# Substitutions in an antibody Fv against an HPt domain-containing protein

The target was an HPt domain-containing protein from Candida/Metschnikowiaceae, or possibly one domain of it: MSQEQKEKLEKSGLVEWSVFSELVAMDEDEEEFSKGLCQTFVNQFKETAQEIDDNLKSKNLEKLSSLGHYLKGSAAALGLKSISTQCERIQNYGHRVNFDNFKPEKDVDEETDEFWITLIQDAVNKAKSGFEESKAALDEYFEDEL

The starting Fv, numbered sequentially along each chain, was: VH: EVQLVQSGAEVKKPGASVKVSCKASGYTFTSSLMYWVRQAPGQGLEWIGEIDPRTGVKNFNEKFKSRATLTVDTSTSTAYLELSSLRSEDTAVYYCARSSPDYYWGQGTLVTVSS VL: DIQMTQSPSSLSASVGDRVTITCKASQNIFIALAWFQQKPGKAPKGLIRSGFALQSGVPSRFSGSGSGTDFTLTISSLQPEDFATYYCQQYPGDVSTFGQGTKVEIK

Predicted complex (target, then binder):
Amino acid sequence: MSQEQKEKLEKSGLVEWSVFSELVAMDEDEEEFSKGLCQTFVNQFKETAQEIDDNLKSKNLEKLSSLGHYLKGSAAALGLKSISTQCERIQNYGHRVNFDNFKPEKDVDEETDEFWITLIQDAVNKAKSGFEESKAALDEYFEDEL
Amino acid sequence: EVQLVQSGAEVKKPGASVKVSCKASGYTFTSSLMYWVRQAPGQGLEWIGEIDPRTGVKNFNEKFKSRATLTVDTSTSTAYLELSSLRSEDTAVYYCARSSPDYYWGQGTLVTVSS
Amino acid sequence: DIQMTQSPSSLSASVGDRVTITCKASQNIFIALAWFQQKPGKAPKGLIRSGFALQSGVPSRFSGSGSGTDFTLTISSLQPEDFATYYCQQYPGDVSTFGQGTKVEIK
């Protein structure tokens, strides 16, 4: 990748460069390492997001927390902080912990699972938006559709 | 510079409880999950559970969920594992470990359970 | 529950040998895998996080690779201090598990 493309991705604020650059450094030892890993993440995000949507319908907070934890770690490992931040919310709300004091637009009884599902839905929507933005920036960086 | 210093060895009878402490230094205590892991003599590593010192959220290996309690005291940067209803099979070295950004392990605490 | 299976369970090698140890997950864990070294009577020591990323102070002869279900730890030129037991650990969700360990012995 050109130095200009690296600088554009870094300045985008969509990746934590100190983390992502570790992937890029591996390209010296293994051809297209960073691209292959990002492709794998894109595929797994889509699959896991479907599983999250299913568990939102069934209101399975325990499973939602586990899936959020999974995506949080996967996104963080690539430096995709806009995604990992929202997945952290999914994880904690699935444990019924409002660690960031987020207030839903709807006035929902905090004693109900519906309250936690409402907070998770907000985090999921934002994670999906972060994913589309990050993928677009990575597509441009790699000069290829991931 | 990062250090995890655990409490000393314990000898317990079956049915008792044990509480192992892990004092952290050299980093921001609330910035990383704290893992608990044990190793029986001659055996491999077994994950017990984890606690997020910032949120208090805990996750457990199902095997230990009914008997293990994980707590933290953020004012002293100390994590605690309490294991109740001890059996001879619980004889092991118990470790705390910080999970990120790099793994650091405590020195281990031998808990011996004998009748 | 995700099972981690290491191969081989033990191996014998000489100083200077290239050693590979594999770890297979029962489910896709992306790259949420760590490698540890443990010597008798001592606490484990972190080697690699995220499947590939070397921890501070770990010699460059150690490397990790893989994603999904199949992971490899490689020691490019075995040194006397590398005779130990090696463990992998998965951590992508709420529950973590270790592999059973691989003992690397001097021959």

Every judgment of binding here came from a predicted interface score, and the structures too were computed rather than measured.

1. The first candidate carried light F30Q in CDR-L1, where the phenylalanine had rested against target Leu37, Thr40, Phe41, Gln44, Ser74 and Leu78. It was inferior by the score, so the starting design remained the template, the best design so far. Glutamine reached only target Thr40 and Gln44, and hydrogen bonds shifted elsewhere, with light Pro92 losing its hold on target Tyr70. A polar amide probably suited this largely hydrophobic patch poorly.

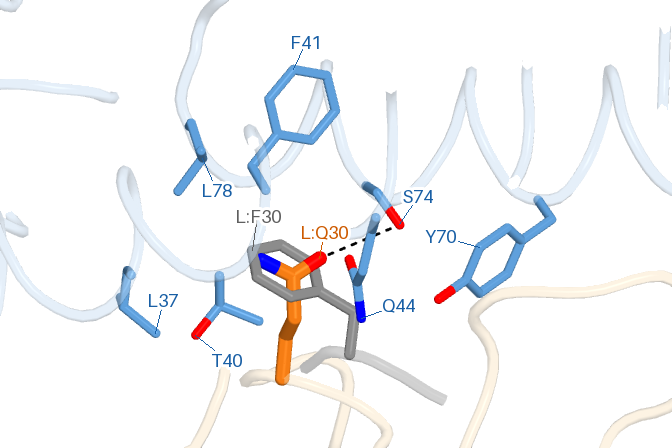
Light F30Q near target Leu37, Phe41 and Gln44, with the old side chain gray, the new one orange and target residues blue. The close-ups each come from a single predicted structure, whose polar contacts are dashed; the description keeps to bonds found in a majority of the models.

2. Next came heavy S32A/light Y91S, in CDR-H1 and CDR-L3, where neither original residue had touched the target consistently. The pair proved superior by the score and became the template. Neither new residue made steady contact either, although light Asp94 gained a hydrogen bond to target Ser66. The effect may have been indirect, through loop shape, and could not be assigned to either substitution.

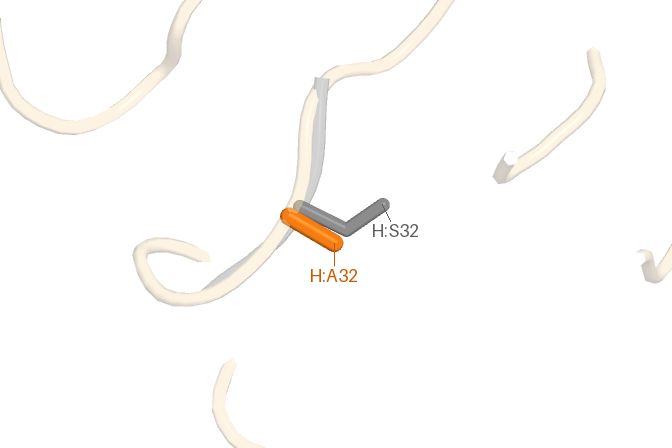
Heavy S32A, with no target residue near enough to draw.

3. Light D94H replaced a CDR-L3 aspartate that had hydrogen-bonded to target Ser66 and His69. By the score, this candidate was inferior to the template. Histidine lay against target Ser66 and His95 but made none of those bonds, suggesting that a carboxylate was the better partner for the hydroxyl and imidazole groups here.

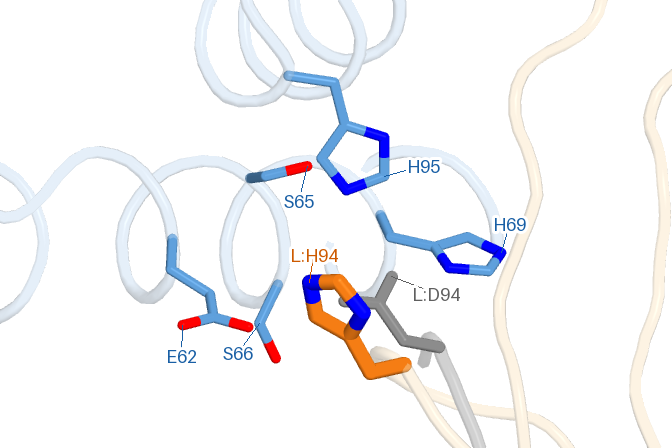
Light D94H beside target Ser66, His69 and His95.

4. Light F30Y added a hydroxyl to the ring seated among target Leu37, Phe41, Leu78 and their neighbors. The result was inferior by the score. Tyrosine kept the old contacts and added a hydrogen bond to the backbone of target Leu37, so the contacts alone did not explain the decline. Removing the hydroxyl from water may have cost more than that bond repaid.

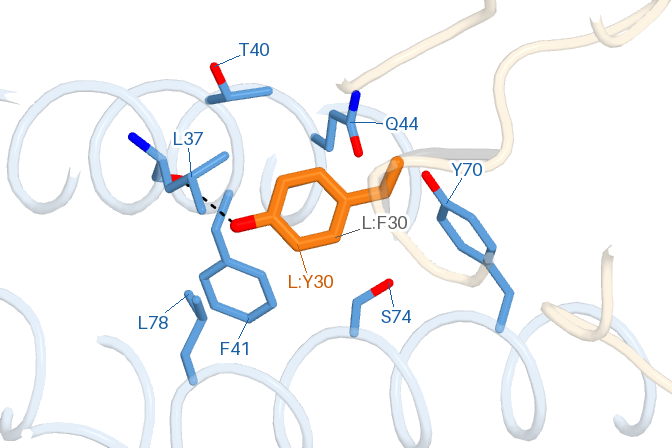
Light F30Y among target Leu37, Phe41 and Leu78.

5. Light F30G removed the side chain that had covered the same target patch, from Leu37 and Phe41 across to Ser74 and Leu78. This candidate was far inferior by the score. Glycine made no lasting contact with the target. The likely cause was lost hydrophobic packing, perhaps compounded by a more flexible loop.

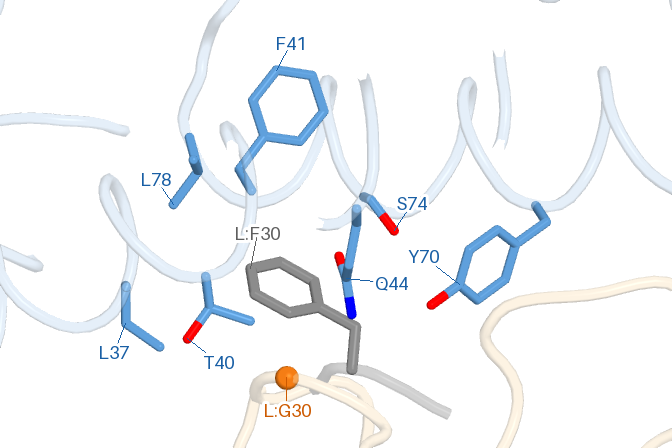
Light F30G with target Leu37, Phe41, Ser74 and Leu78.

6. Light D94E lengthened the acidic residue that had bonded to target Ser66 and His69. The candidate was comparable by the score, and the template kept aspartate. Glutamate formed hydrogen bonds to target Ser65, Gln91 and His95 while still touching Ser66 and His69. Taken with the histidine result, this suggested that either acid could find suitable partners on this polar surface.

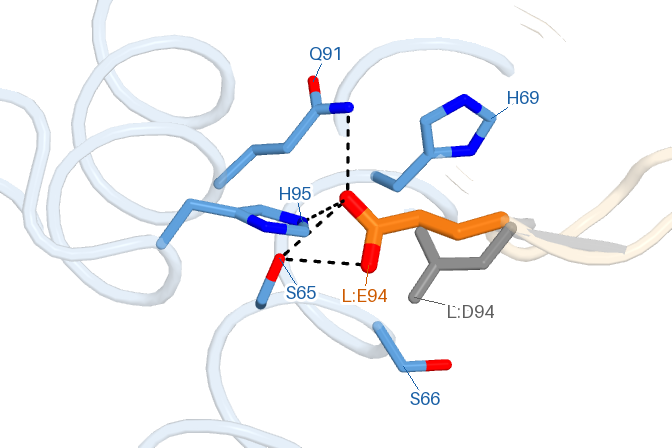
Light D94E near target Ser65, Ser66, His69, Gln91 and His95.

7. Light R49H exchanged a framework arginine that had formed a salt bridge with target Glu22. It came out inferior by the score. Histidine had no steady target contact; being shorter and mostly uncharged at neutral pH, it was probably a poor counterpart to the glutamate.

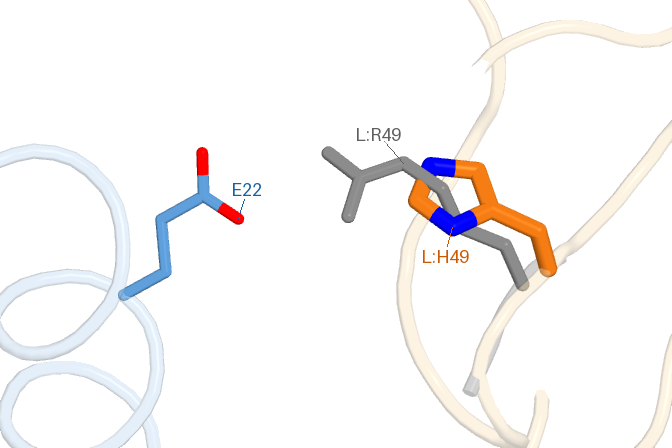
Light R49H and target Glu22.

8. Light G93S put a small side chain on a CDR-L3 residue whose backbone had hydrogen-bonded to target His69. The score was essentially unchanged, and glycine stayed. Serine only grazed target His69, and light Asp94 also lost its bonds to that histidine, but the backbone of light Pro92 gained one. The loop seemed able to compensate by offering a different partner.

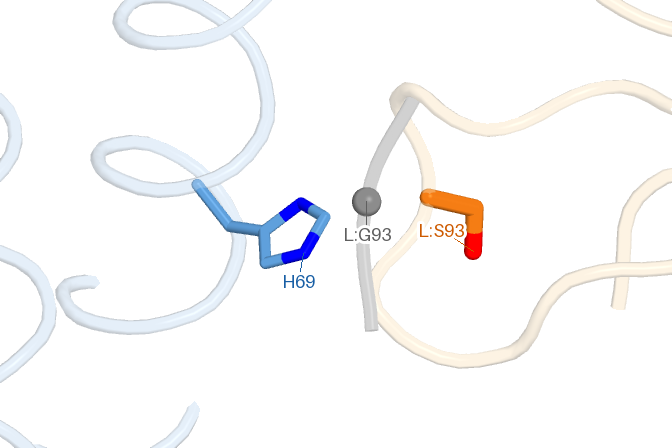
Light G93S and target His69.

9. Light F30L placed an aliphatic side chain where the ring had met target Leu37, Thr40, Phe41, Gln44, Ser74 and Leu78. By the score it was level with the template, which was retained. Leucine preserved all those contacts except Gln44. The backbone of light Asn28 gained a bond to target Tyr70, and bonding to target His69 moved from light Gly93 and Asp94 to light Pro92. Well-fitted hydrophobic bulk apparently mattered more than aromaticity.

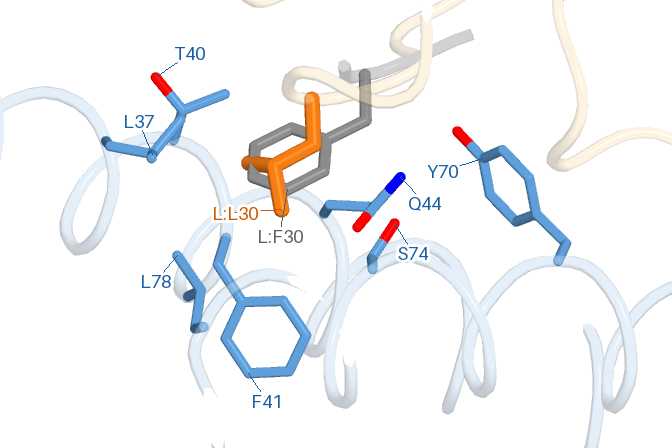
Light F30L among target Leu37, Phe41, Gln44 and Leu78.

10. Light R49K swapped the arginine paired with target Glu22 for another basic residue. This candidate was about equal by the score and was not carried forward. Lysine made no persistent contact, so the missing salt bridge could not by itself explain the earlier histidine result. A positive charge near the glutamate may have been sufficient, since electrostatic attraction extends beyond direct contact.

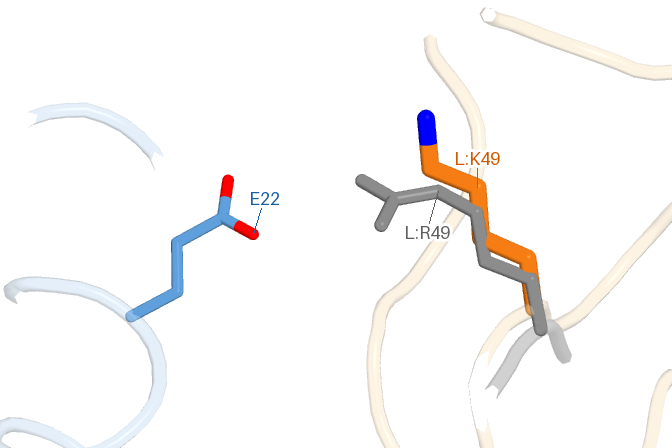
Light R49K and target Glu22.

11. Light A32L enlarged a CDR-L1 alanine that had made no regular contact with the target. Superior by the score, this candidate became the new template. Leucine settled against target Tyr70, Gly73 and Ser74, although light Phe30 lost touch with target Leu37 and light Asp94 with target Ser66. A glycine leaves an opening on a helix surface, and leucine plausibly filled the space over target Gly73.

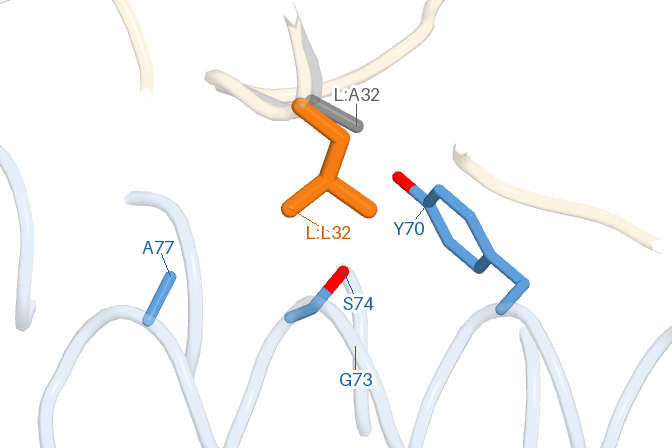
Light A32L facing target Tyr70, Gly73, Ser74 and Ala77.

12. Heavy Y103H altered a CDR-H3 tyrosine with no stable target contact. The score stayed about the same, and the template stood. Histidine did not engage the target either, and although light Asp94 regained its hydrogen bond to target Ser66, that brought no evident advantage.

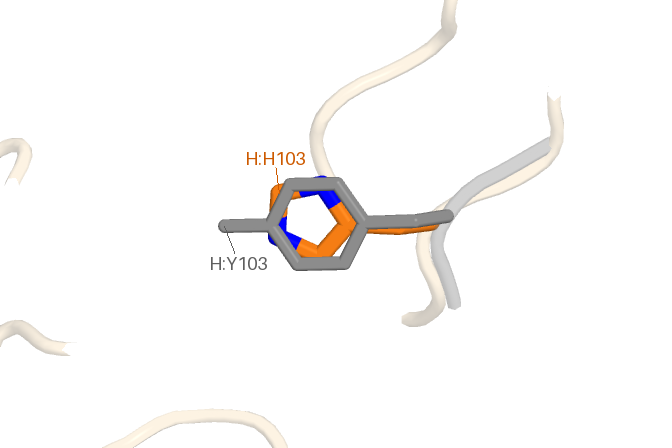
Heavy Y103H, with no target residue near enough to draw.

13. Light L32D introduced an acid where leucine had leaned on target Tyr70, Gly73 and Ser74. The substitution was inferior by the score. Aspartate touched only target Gly73, probably covering less of the helix while bringing a charge to a site with no complementary partner.

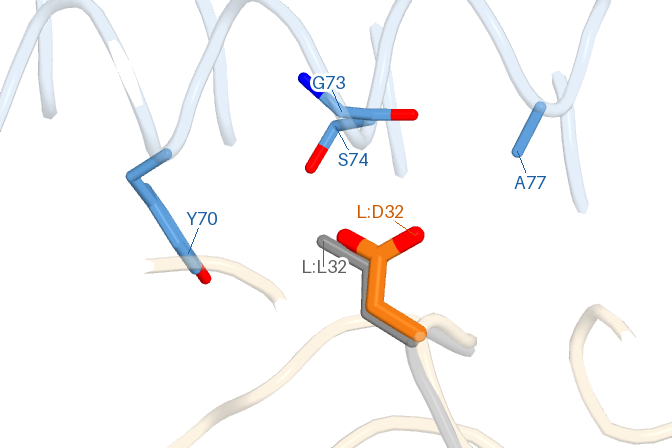
Light L32D beside target Tyr70, Gly73 and Ser74.

14. Light F30E replaced the ring that, in this template, had contacted target Thr40, Phe41, Gln44, Tyr70, Ser74 and Leu78. By the score, the candidate was far inferior. Glutamate retained only target Ser74. Its neighbors also let go: light Asn28 of target Gln44, and light Leu32 of target Tyr70 and Ser74. Light Asp94 regained target Ser66, but the cost of placing a charge in a hydrophobic patch likely dominated.

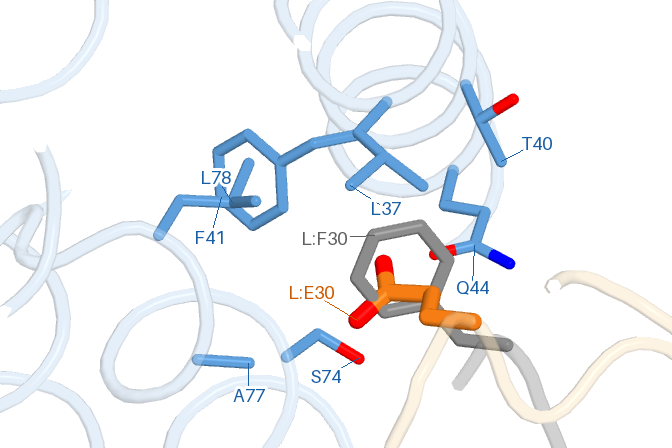
Light F30E near target Phe41, Gln44, Ser74 and Leu78.

15. Light L32T shortened the side chain that had spanned target Tyr70, Gly73 and Ser74. It was inferior to the template by the score. Threonine merely brushed target Gly73 and Ser74. Like alanine and aspartate, it seemed to lack the nonpolar reach that leucine supplied.

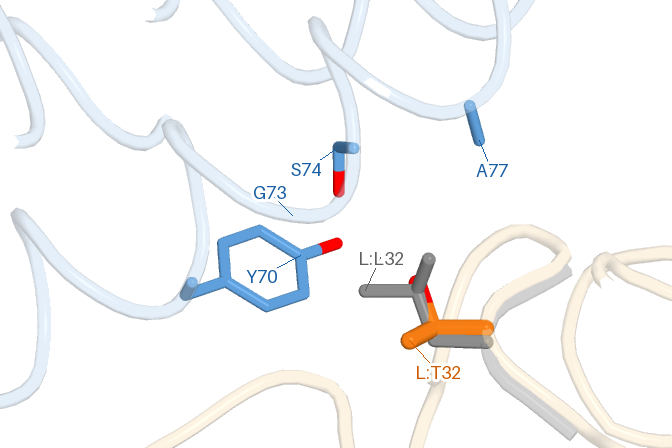
Light L32T with target Tyr70, Gly73 and Ser74.

16. Light F30I/L32F changed both the phenylalanine on the target's Phe41 and Leu78 patch and the leucine over target Tyr70, Gly73 and Ser74. The combination was far inferior by the score. Light Ile30 reached only target Gln44 and Ser74, while light Phe32 met target Gly73, Ser74 and Ala77 but missed Tyr70. Among other shifts, hydrogen bonds from light Asn28 to target Gln44 and light Pro92 to target Tyr70 disappeared. The new shapes may have unseated the loops, though neither substitution could be blamed individually.

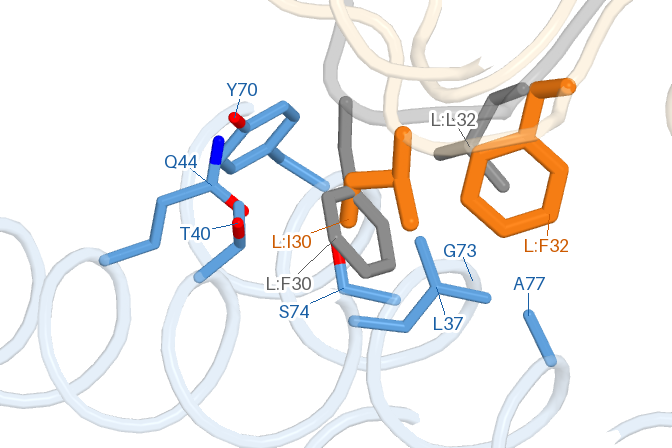
Light F30I/L32F near target Gln44, Tyr70, Gly73, Ser74 and Ala77.

17. Light P92R replaced a CDR-L3 proline that had rested on target Tyr70 and shared a backbone-to-backbone hydrogen bond with it. This candidate was superior by the score and became the template. Arginine still lay against target Tyr70, but its backbone now bonded to target His69, as did that of light Ser91. Light Asp94 switched its bonding from target His69 to Ser66, and heavy Thr55 gained a hydrogen bond to target Asn92. Arginine formed no salt bridge, so the benefit may have come from freeing the backbone of proline's constraint.

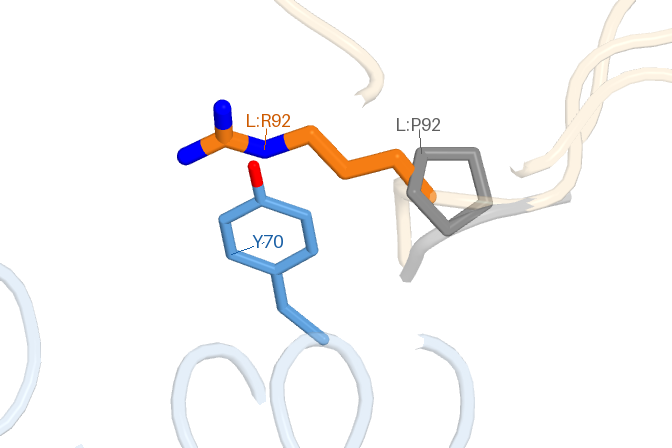
Light P92R beside target Tyr70.

The best design overall combined heavy S32A with light A32L/Y91S/P92R. It was far superior to the start by the score, and its interface was predicted with confidence.

Its sequence was: VH: EVQLVQSGAEVKKPGASVKVSCKASGYTFTSALMYWVRQAPGQGLEWIGEIDPRTGVKNFNEKFKSRATLTVDTSTSTAYLELSSLRSEDTAVYYCARSSPDYYWGQGTLVTVSS VL: DIQMTQSPSSLSASVGDRVTITCKASQNIFILLAWFQQKPGKAPKGLIRSGFALQSGVPSRFSGSGSGTDFTLTISSLQPEDFATYYCQQSRGDVSTFGQGTKVEIK

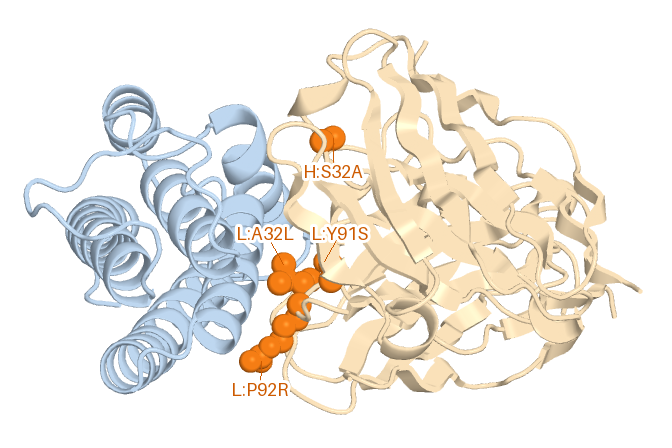
The final complex, with the target pale blue, the binder pale orange and side chains that differ from the start as orange spheres.

Against this target, the predictions favored closely fitted hydrophobic side chains in CDR-L1: phenylalanine or leucine at light position 30, facing target Phe41 and Leu78, and leucine at light position 32, over target Tyr70 and Gly73. In CDR-L3 they favored arginine over proline at light position 92, a backbone able to hydrogen-bond to target His69, and an acid at light position 94. Near target Glu22, they favored arginine or lysine at light position 49.

The rest of the modelled interface was never varied, so its preferences remained untested. Light Ile31 met target Leu37 and Ala77, and light Phe52 covered target Glu22, Leu23, Met26 and Phe33. Heavy Arg54, Thr55 and Val57 engaged the target from Glu88 to Phe99, with heavy Arg54 forming a salt bridge to target Glu88 despite the nearby negative charge of heavy Asp52.

The predictions argued against glycine, polar or acidic replacements at light position 30, even tyrosine; against short or acidic side chains at light position 32; against the light F30I/L32F pairing; and against histidine in place of the charges at light positions 49 and 94.